Q: An isoleucine on a loop of ThiS, a sulfur carrier protein from Lachnospiraceae, sits among the heavy-chain loops of this antibody Fv. What holds the starting complex together?

The target sequence is: MVTVNGKYLDVAGQNLAAFLEESGYKPVRIVVEINEEIIPRETYADITFNDGDCVEVVSFMGGGAL

The starting Fv is: VH: QVQLVQSGAEVKKPGSSVKVSCKASGYTFNTHIIEWVRQAPGQGLEWMGIILIVYGFTDYNQRFKGRVTITADESTSTAYMELSSLRSEDTAVYYCARQKGIRSRYLELWGQGTLVTVSS VL: DIVMTQTPLSLSVTPGQPASISCRSSQSVLDDDGINYLHWYLQKPGQSPQLLIYEASNRASGVPDRFSGSGSGTDFTLKISRVEAEDVGVYYCMQSLDHTLTFGQGTKLEIK

A model of the two together, with the target as the first chain:
Amino acid sequence: MVTVNGKYLDVAGQNLAAFLEESGYKPVRIVVEINEEIIPRETYADITFNDGDCVEVVSFMGGGAL
Amino acid sequence: QVQLVQSGAEVKKPGSSVKVSCKASGYTFNTHIIEWVRQAPGQGLEWMGIILIVYGFTDYNQRFKGRVTITADESTSTAYMELSSLRSEDTAVYYCARQKGIRSRYLELWGQGTLVTVSS
Amino acid sequence: DIVMTQTPLSLSVTPGQPASISCRSSQSVLDDDGINYLHWYLQKPGQSPQLLIYEASNRASGVPDRFSGSGSGTDFTLKISRVEAEDVGVYYCMQSLDHTLTFGQGTKLEIK
Repeated sequence: MVTVNGKYLDVAGQNLAAFLEESGYKPVRIVVEINEEIIPRETYADITFNDGDCVEVVSFMGGGAL
Repeated sequence: QVQLVQSGAEVKKPGSSVKVSCKASGYTFNTHIIEWVRQAPGQGLEWMGIILIVYGFTDYNQRFKGRVTITADESTSTAYMELSSLRSEDTAVYYCARQKGIRSRYLELWGQGTLVTVSS
Repeated sequence: DIVMTQTPLSLSVTPGQPASISCRSSQSVLDDDGINYLHWYLQKPGQSPQLLIYEASNRASGVPDRFSGSGSGTDFTLKISRVEAEDVGVYYCMQSLDHTLTFGQGTKLEIK
């Protein structure tokens, strides 16, 4: 199981870039953090979710959260 | 092992600028966020600004917008805060801190602080 | 800006006795994700602040279990079940819900 924004999803083994596209995220509008490290956008296609990963996806456009 | 080490104390004249450095070691610098906080003598803590290093994104407390510039050098794992047009009320200890989490923004790791004294 | 108000501003405690510090925010720091964006720091004499409690109730690594945090929304409490000499310093709450981080005024804890 992988946690994405506090929600358990059965996505271990899936590619990060594919997951973001399927979920309707626009990469230029978000920041992705996996296990407390920010993921550079150019590496999204190289990342595969591992079981137990803690993932945060937050909006970059707001004035509040980062 | 994991630490933020700041540059030494400075004495400045009003109207000048100061640039405080914050060198990170023991962790991957560019995948984290650095925030800057200051503390005037005998007073509380005041947030100055934030840098998301890998994206080059910065934002500032509106009180300081126009006077504060936060930068980072990934090759030396060092963040910088520059405060211009110094006034006597800018006398304070300046801290850098590593933020934990992009959502929750609590400050887990702090530098030792840099005293900046502004006197005429 | 969200204003953070701490009470008391100063506290003198006999060693081994409990202590309690209140933090009140001018608006709720509880977000739709169910997280209270409220954190506690201790600044010991001559030192940088150090994280004690994050997200209202979670102890940071290495923080003794005599420290606990509670509360939700606008009213939060830091408790020390048995004060020790090493606990002296100034305690700050901080909210991180808003883009501008804001701190309480601080509560100075002393041993009497």

A: Every structure and binding outcome here is a prediction, with no measured affinity behind it. Numbering runs sequentially along each chain. Antibody residues carry HC or LC, for heavy or light chain, and unlabelled residues belong to the target.

That isoleucine is Ile38. HC Ile33, HC Leu52, HC Val54, HC Tyr55 and HC Ile102 surround it, while HC Thr31 hydrogen-bonds to it backbone to backbone. Salt bridges join HC Lys100 to Glu36 and HC Arg103 to Glu56. Each design is compared with the parent sequence, meaning the best one so far.

Q: How does HC Y55M, in CDR-H2, affect predicted binding strength?

A: Predicted strength decreases. The tyrosine lies against Val31, Ile38 and Arg41 and hydrogen-bonds to Tyr44 and the Ile39 backbone. Methionine keeps only Val31 and Arg41, suggesting that a flexible nonpolar chain cannot replace the ring and its hydroxyl.

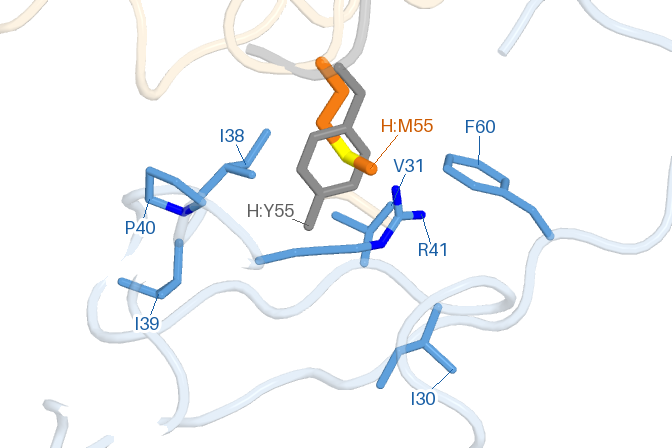
HC Y55M near Val31, Ile38, Ile39 and Arg41, with the old side chain gray, the new one orange and target residues blue. Each close-up shows one of several predicted models, with close polar atoms joined by dashes; a bond that most other predictions lack is treated as absent in the text.

Q: Is HC V54A + HC R105Y modelled to bind more tightly than the parent sequence?

A: No, modelled binding is weaker. In CDR-H2, alanine keeps the valine's contact with Pro40 but no longer reaches Ile38. In CDR-H3, tyrosine rests on Gly64 and Ala65, whereas arginine only grazes Leu66. Lost nonpolar packing may matter, but neither mutation is isolated.

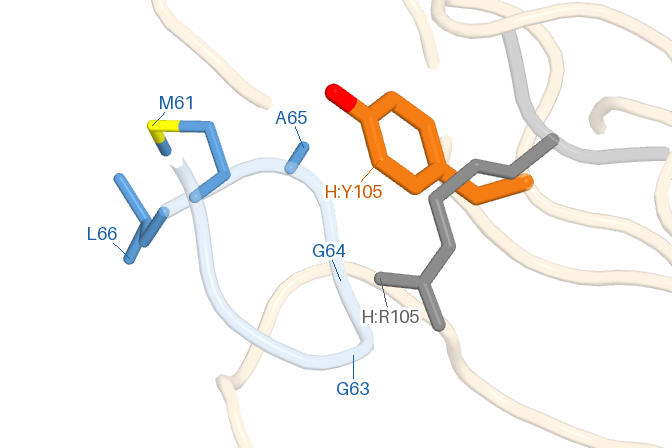
HC R105Y beside Gly64, Ala65 and Leu66.

Q: What is the prediction for complex formation with HC Y55R?

A: It is predicted to be disfavoured. Arginine trades the tyrosine's contacts for hydrogen bonds to the backbones of Pro27, Val28 and Ile30, and brings its positive charge close to Arg41. Repulsion may add to the cost of losing the ring.

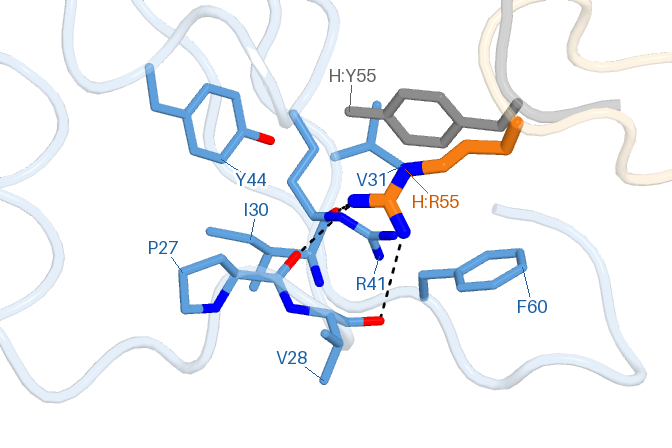
HC Y55R with Pro27, Val28, Ile30, Arg41 and Tyr44.

Q: Is HC H32N, in CDR-H1, predicted to make a stronger binder or a weaker one?

A: A weaker one, by prediction. The histidine only brushes Glu36, Glu37 and Ile38, and asparagine makes no lasting contact. The pose shifts, however: HC Thr31 loses Glu37 and its backbone bond to Ile38, and HC Leu52 leaves Ile38. The histidine may help position its loop.

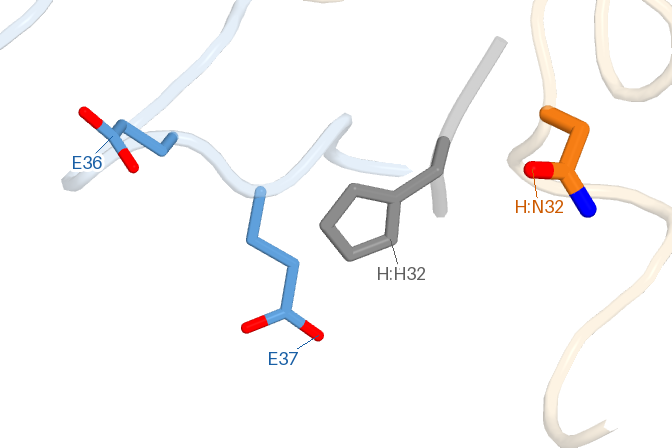
HC H32N near Glu36 and Glu37.

Q: Is HC I33F expected to increase affinity?

A: No, a decrease is expected. Both side chains reach Ile38 from CDR-H1, but with phenylalanine, HC Thr31 loses Glu37, HC Leu52 loses Ile38, and HC Tyr55 loses its bond to the Ile39 backbone. The bulkier ring probably crowds its neighbours.

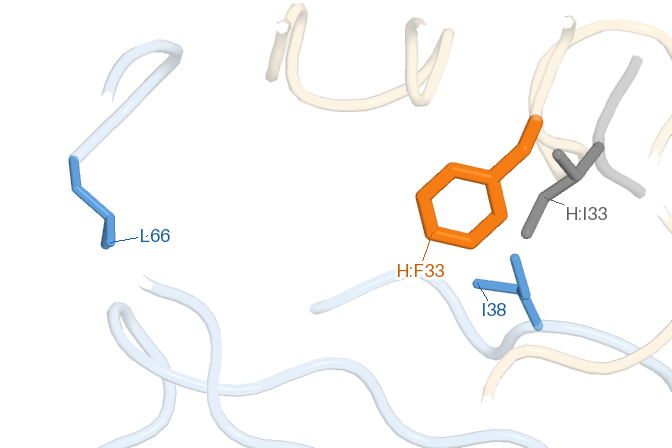
HC I33F with Ile38 and Leu66.

Q: What does HC L52F + HC R103D do to computed binding strength?

A: Computed strength falls sharply, and no reliable pose emerges. In the parent sequence, the leucine sits against Ile38 and Phe60, while the arginine pairs with Glu56, touches Val58 and hydrogen-bonds to Asn5 and the Val57 backbone. Aspartate could repel Glu56 and phenylalanine could be too large, but there are no dependable new contacts to check either idea against.

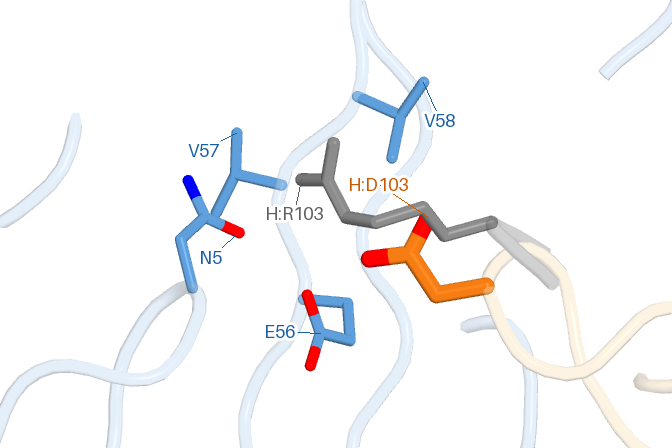
HC R103D with Asn5, Glu56, Val57 and Val58.

Q: Does HC L52T give tighter predicted binding?

A: No, predicted binding is weaker. Threonine hardly reaches Ile38 and gives up Phe60, which suggests that it is too short and polar for this hydrophobic patch. HC Arg103 also loses its hydrogen bonds to Asn5 and Val57.

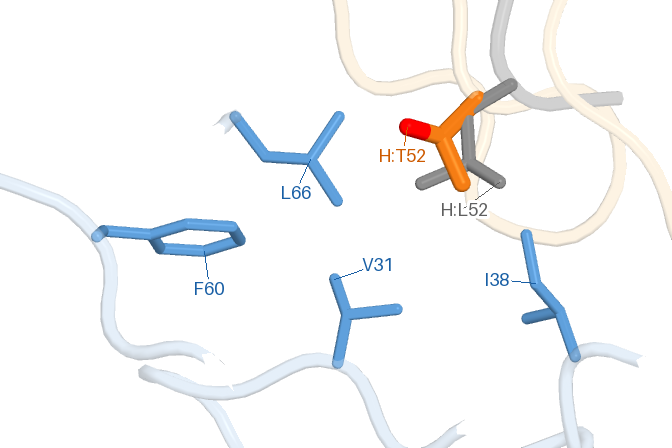
HC L52T among Val31, Ile38, Phe60 and Leu66.

Q: How is HC R105G predicted to affect complex formation?

A: The prediction is unfavourable. Arginine only skims Leu66 and glycine makes no stable contact, so the contacts explain little. Glycine might leave CDR-H3 too flexible.

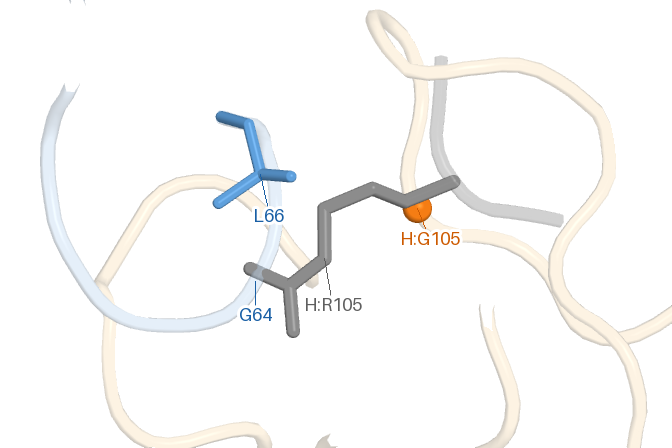
HC R105G near Gly64 and Leu66.

Q: Which describes HC Q99R in the predictions, stronger or weaker?

A: A far stronger predicted binder, and it becomes the parent sequence. The glutamine in CDR-H3 has no consistent target contact, and arginine only lightly touches Ala65 and Leu66. Further along the loop, HC Arg105 gains a hydrogen bond to the Ala65 backbone, HC Ile102 exchanges Ile38 and Glu56 for Leu66, and HC Arg103 shifts its packing from Val58 to Glu56. The benefit may be indirect, settling the loop against the target's C-terminal tail.

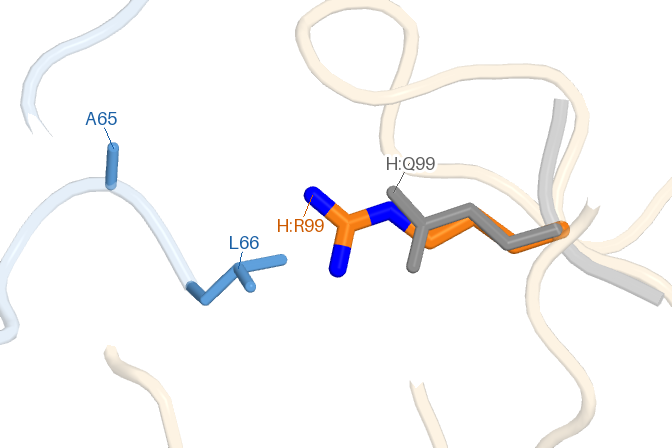
HC Q99R beside Ala65 and Leu66.

Q: Is higher affinity expected from HC T31S + HC R103T?

A: Yes, an increase is expected, and both mutations join HC Q99R in the parent sequence. Serine preserves the contact with Glu37 and the backbone bond to Ile38. HC Thr103 still rests on Glu56, without the arginine's salt bridge or hydrogen bonds. HC Leu52 and HC Val54 leave Ile38, and HC His32 loses a bond to the Glu36 backbone. These losses do not explain the gain, and neither mutation can take the credit alone.

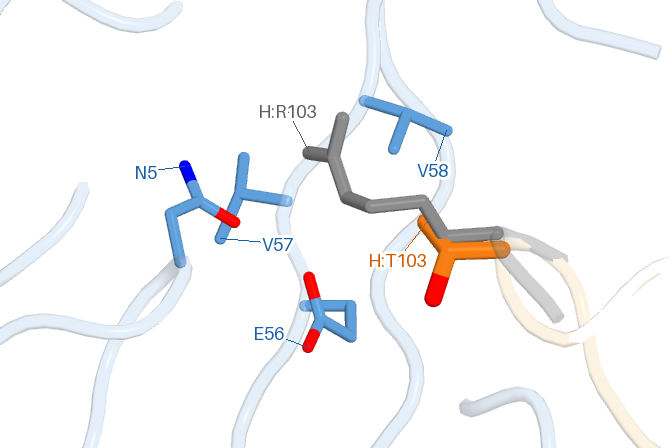
HC R103T with Asn5, Glu56, Val57 and Val58.

Q: What is the predicted impact of HC K100A + HC T103R?

A: Predicted binding strength decreases. Alanine loses the lysine's salt bridge and scarcely touches Glu36. The restored arginine regains its salt bridge to Glu56, its bond to the Val57 backbone and its contact with Val58. Losing the charge pair at Glu36 is a plausible cost, but this design also reverses part of the preceding change, so the cause is uncertain.

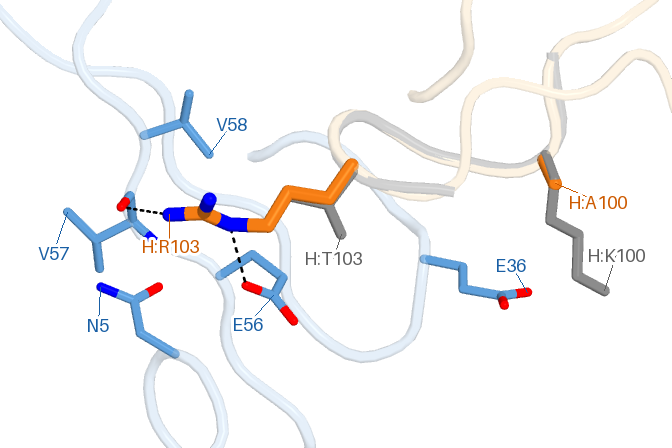
HC K100A + HC T103R with Glu36, Glu56, Val57 and Val58.

Q: Is HC H32K + HC I102F computed to bind more tightly than the parent sequence?

A: No, computed binding is weaker. Lysine replaces the histidine's faint contacts with a hydrogen bond to the Glu36 backbone. In CDR-H3, phenylalanine keeps Val31, Val58 and the bond from its own backbone to Glu33, but lies against Ile38 and Phe60 in place of Glu33 and Leu66. HC Leu52 also loses Leu66, and HC Tyr55 loses a bond to the Arg41 backbone.

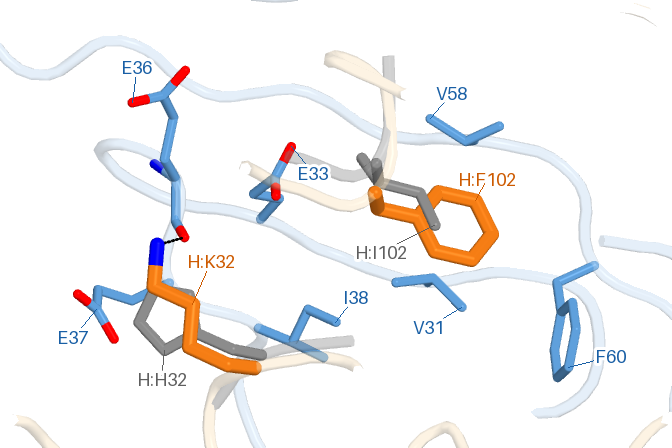
HC H32K + HC I102F with Val31, Glu33, Glu36, Ile38, Val58 and Phe60.

Q: What is predicted for complex formation with HC I102F alone?

A: It is predicted to be disfavoured, so phenylalanine carries a cost without the lysine. Here it keeps Val31, Val58, Leu66 and the backbone bond, but again exchanges packing against Glu33 for Ile38. HC Leu52 again loses Leu66, and HC Phe57 loses Gly62. Branched isoleucine seems to fit this surface better than a broad, flat ring.

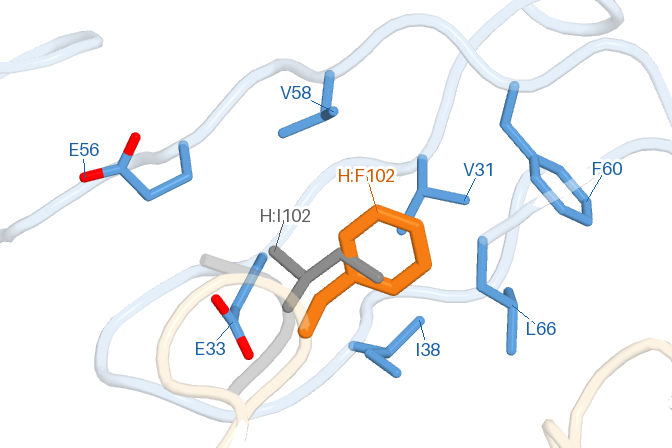
HC I102F among Val31, Glu33, Ile38, Val58 and Leu66.

Q: Is the HC Y106R design modelled as stronger or weaker?

A: Neither; its modelled binding is about equivalent, and the parent sequence stays. Neither side chain at this CDR-H3 position engages the target consistently, which probably explains the tolerance. HC Phe57 loses Gly62 without evident cost.

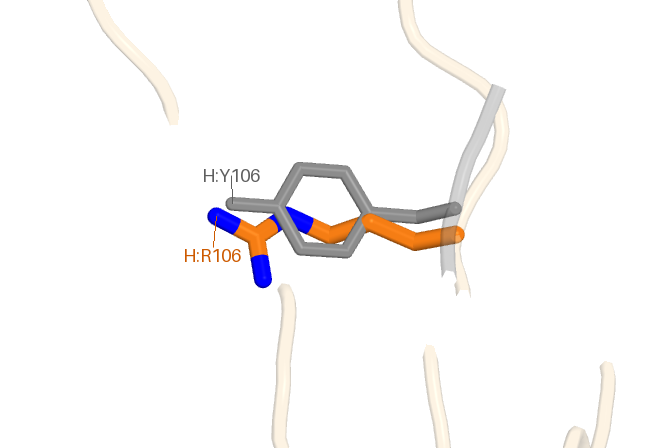
HC Y106R, with no target residue close enough to be drawn.

Q: Is LC H99I, in CDR-L3, expected to raise affinity?

A: No, essentially no change is expected, and the mutation is not kept. The histidine leans on Leu66 and hydrogen-bonds to its backbone. Isoleucine retains only the packing, and HC Leu52 loses Leu66. That hydrogen bond appears dispensable.

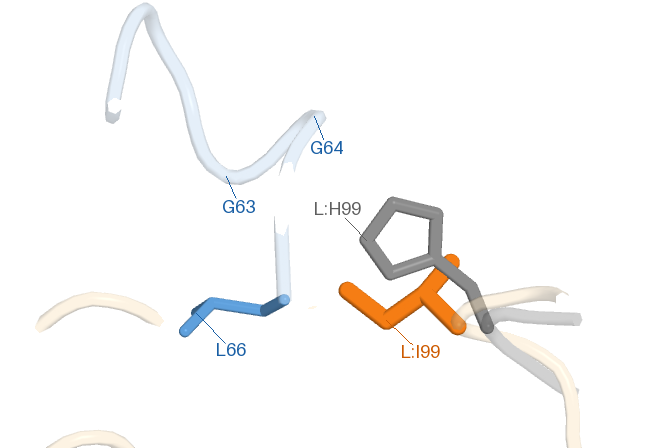
LC H99I near Gly63, Gly64 and Leu66.

Q: Which design is best overall?

A: HC T31S + HC Q99R + HC R103T, which is predicted to bind far better than the starting Fv and has a confidently modelled interface.

Its sequence is: VH: QVQLVQSGAEVKKPGSSVKVSCKASGYTFNSHIIEWVRQAPGQGLEWMGIILIVYGFTDYNQRFKGRVTITADESTSTAYMELSSLRSEDTAVYYCARRKGITSRYLELWGQGTLVTVSS VL: DIVMTQTPLSLSVTPGQPASISCRSSQSVLDDDGINYLHWYLQKPGQSPQLLIYEASNRASGVPDRFSGSGSGTDFTLKISRVEAEDVGVYYCMQSLDHTLTFGQGTKLEIK

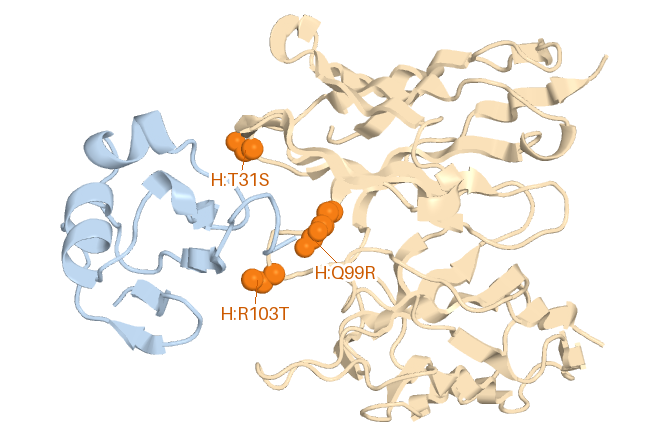
The whole final complex, with the target pale blue, the binder pale orange and the side chains of HC T31S + HC Q99R + HC R103T as orange spheres.

Q: What does this target want from a binder?

A: The predictions favour an interface carried mainly by the heavy chain, with medium-sized aliphatic residues at its centre: HC Ile33 on Ile38, HC Leu52 on Phe60 and Leu66, and HC Ile102 on Val31, Glu33, Val58 and Leu66. Beside Arg41, they prefer the ring and hydroxyl of HC Tyr55. HC Val54 on Pro40 and a positive HC Lys100 at Glu36 look worth keeping, although each changes only in a paired design.

At the target's tail, they strongly favour HC Arg99, with HC Arg105 bonding to the Ala65 backbone and HC Phe57 and LC His99 covering Leu66. Isoleucine serves about equally at that LC position. The small polar residues HC Ser31 and HC Thr103 are favoured together, so a salt bridge to Glu56 appears optional.

They disfavour phenylalanine in place of HC Ile33 or HC Ile102, threonine for HC Leu52, methionine or arginine for HC Tyr55, and possibly an acidic residue facing Glu56. They also argue for care with residues that hardly touch the target, since HC H32N and HC R105G both weaken predicted binding.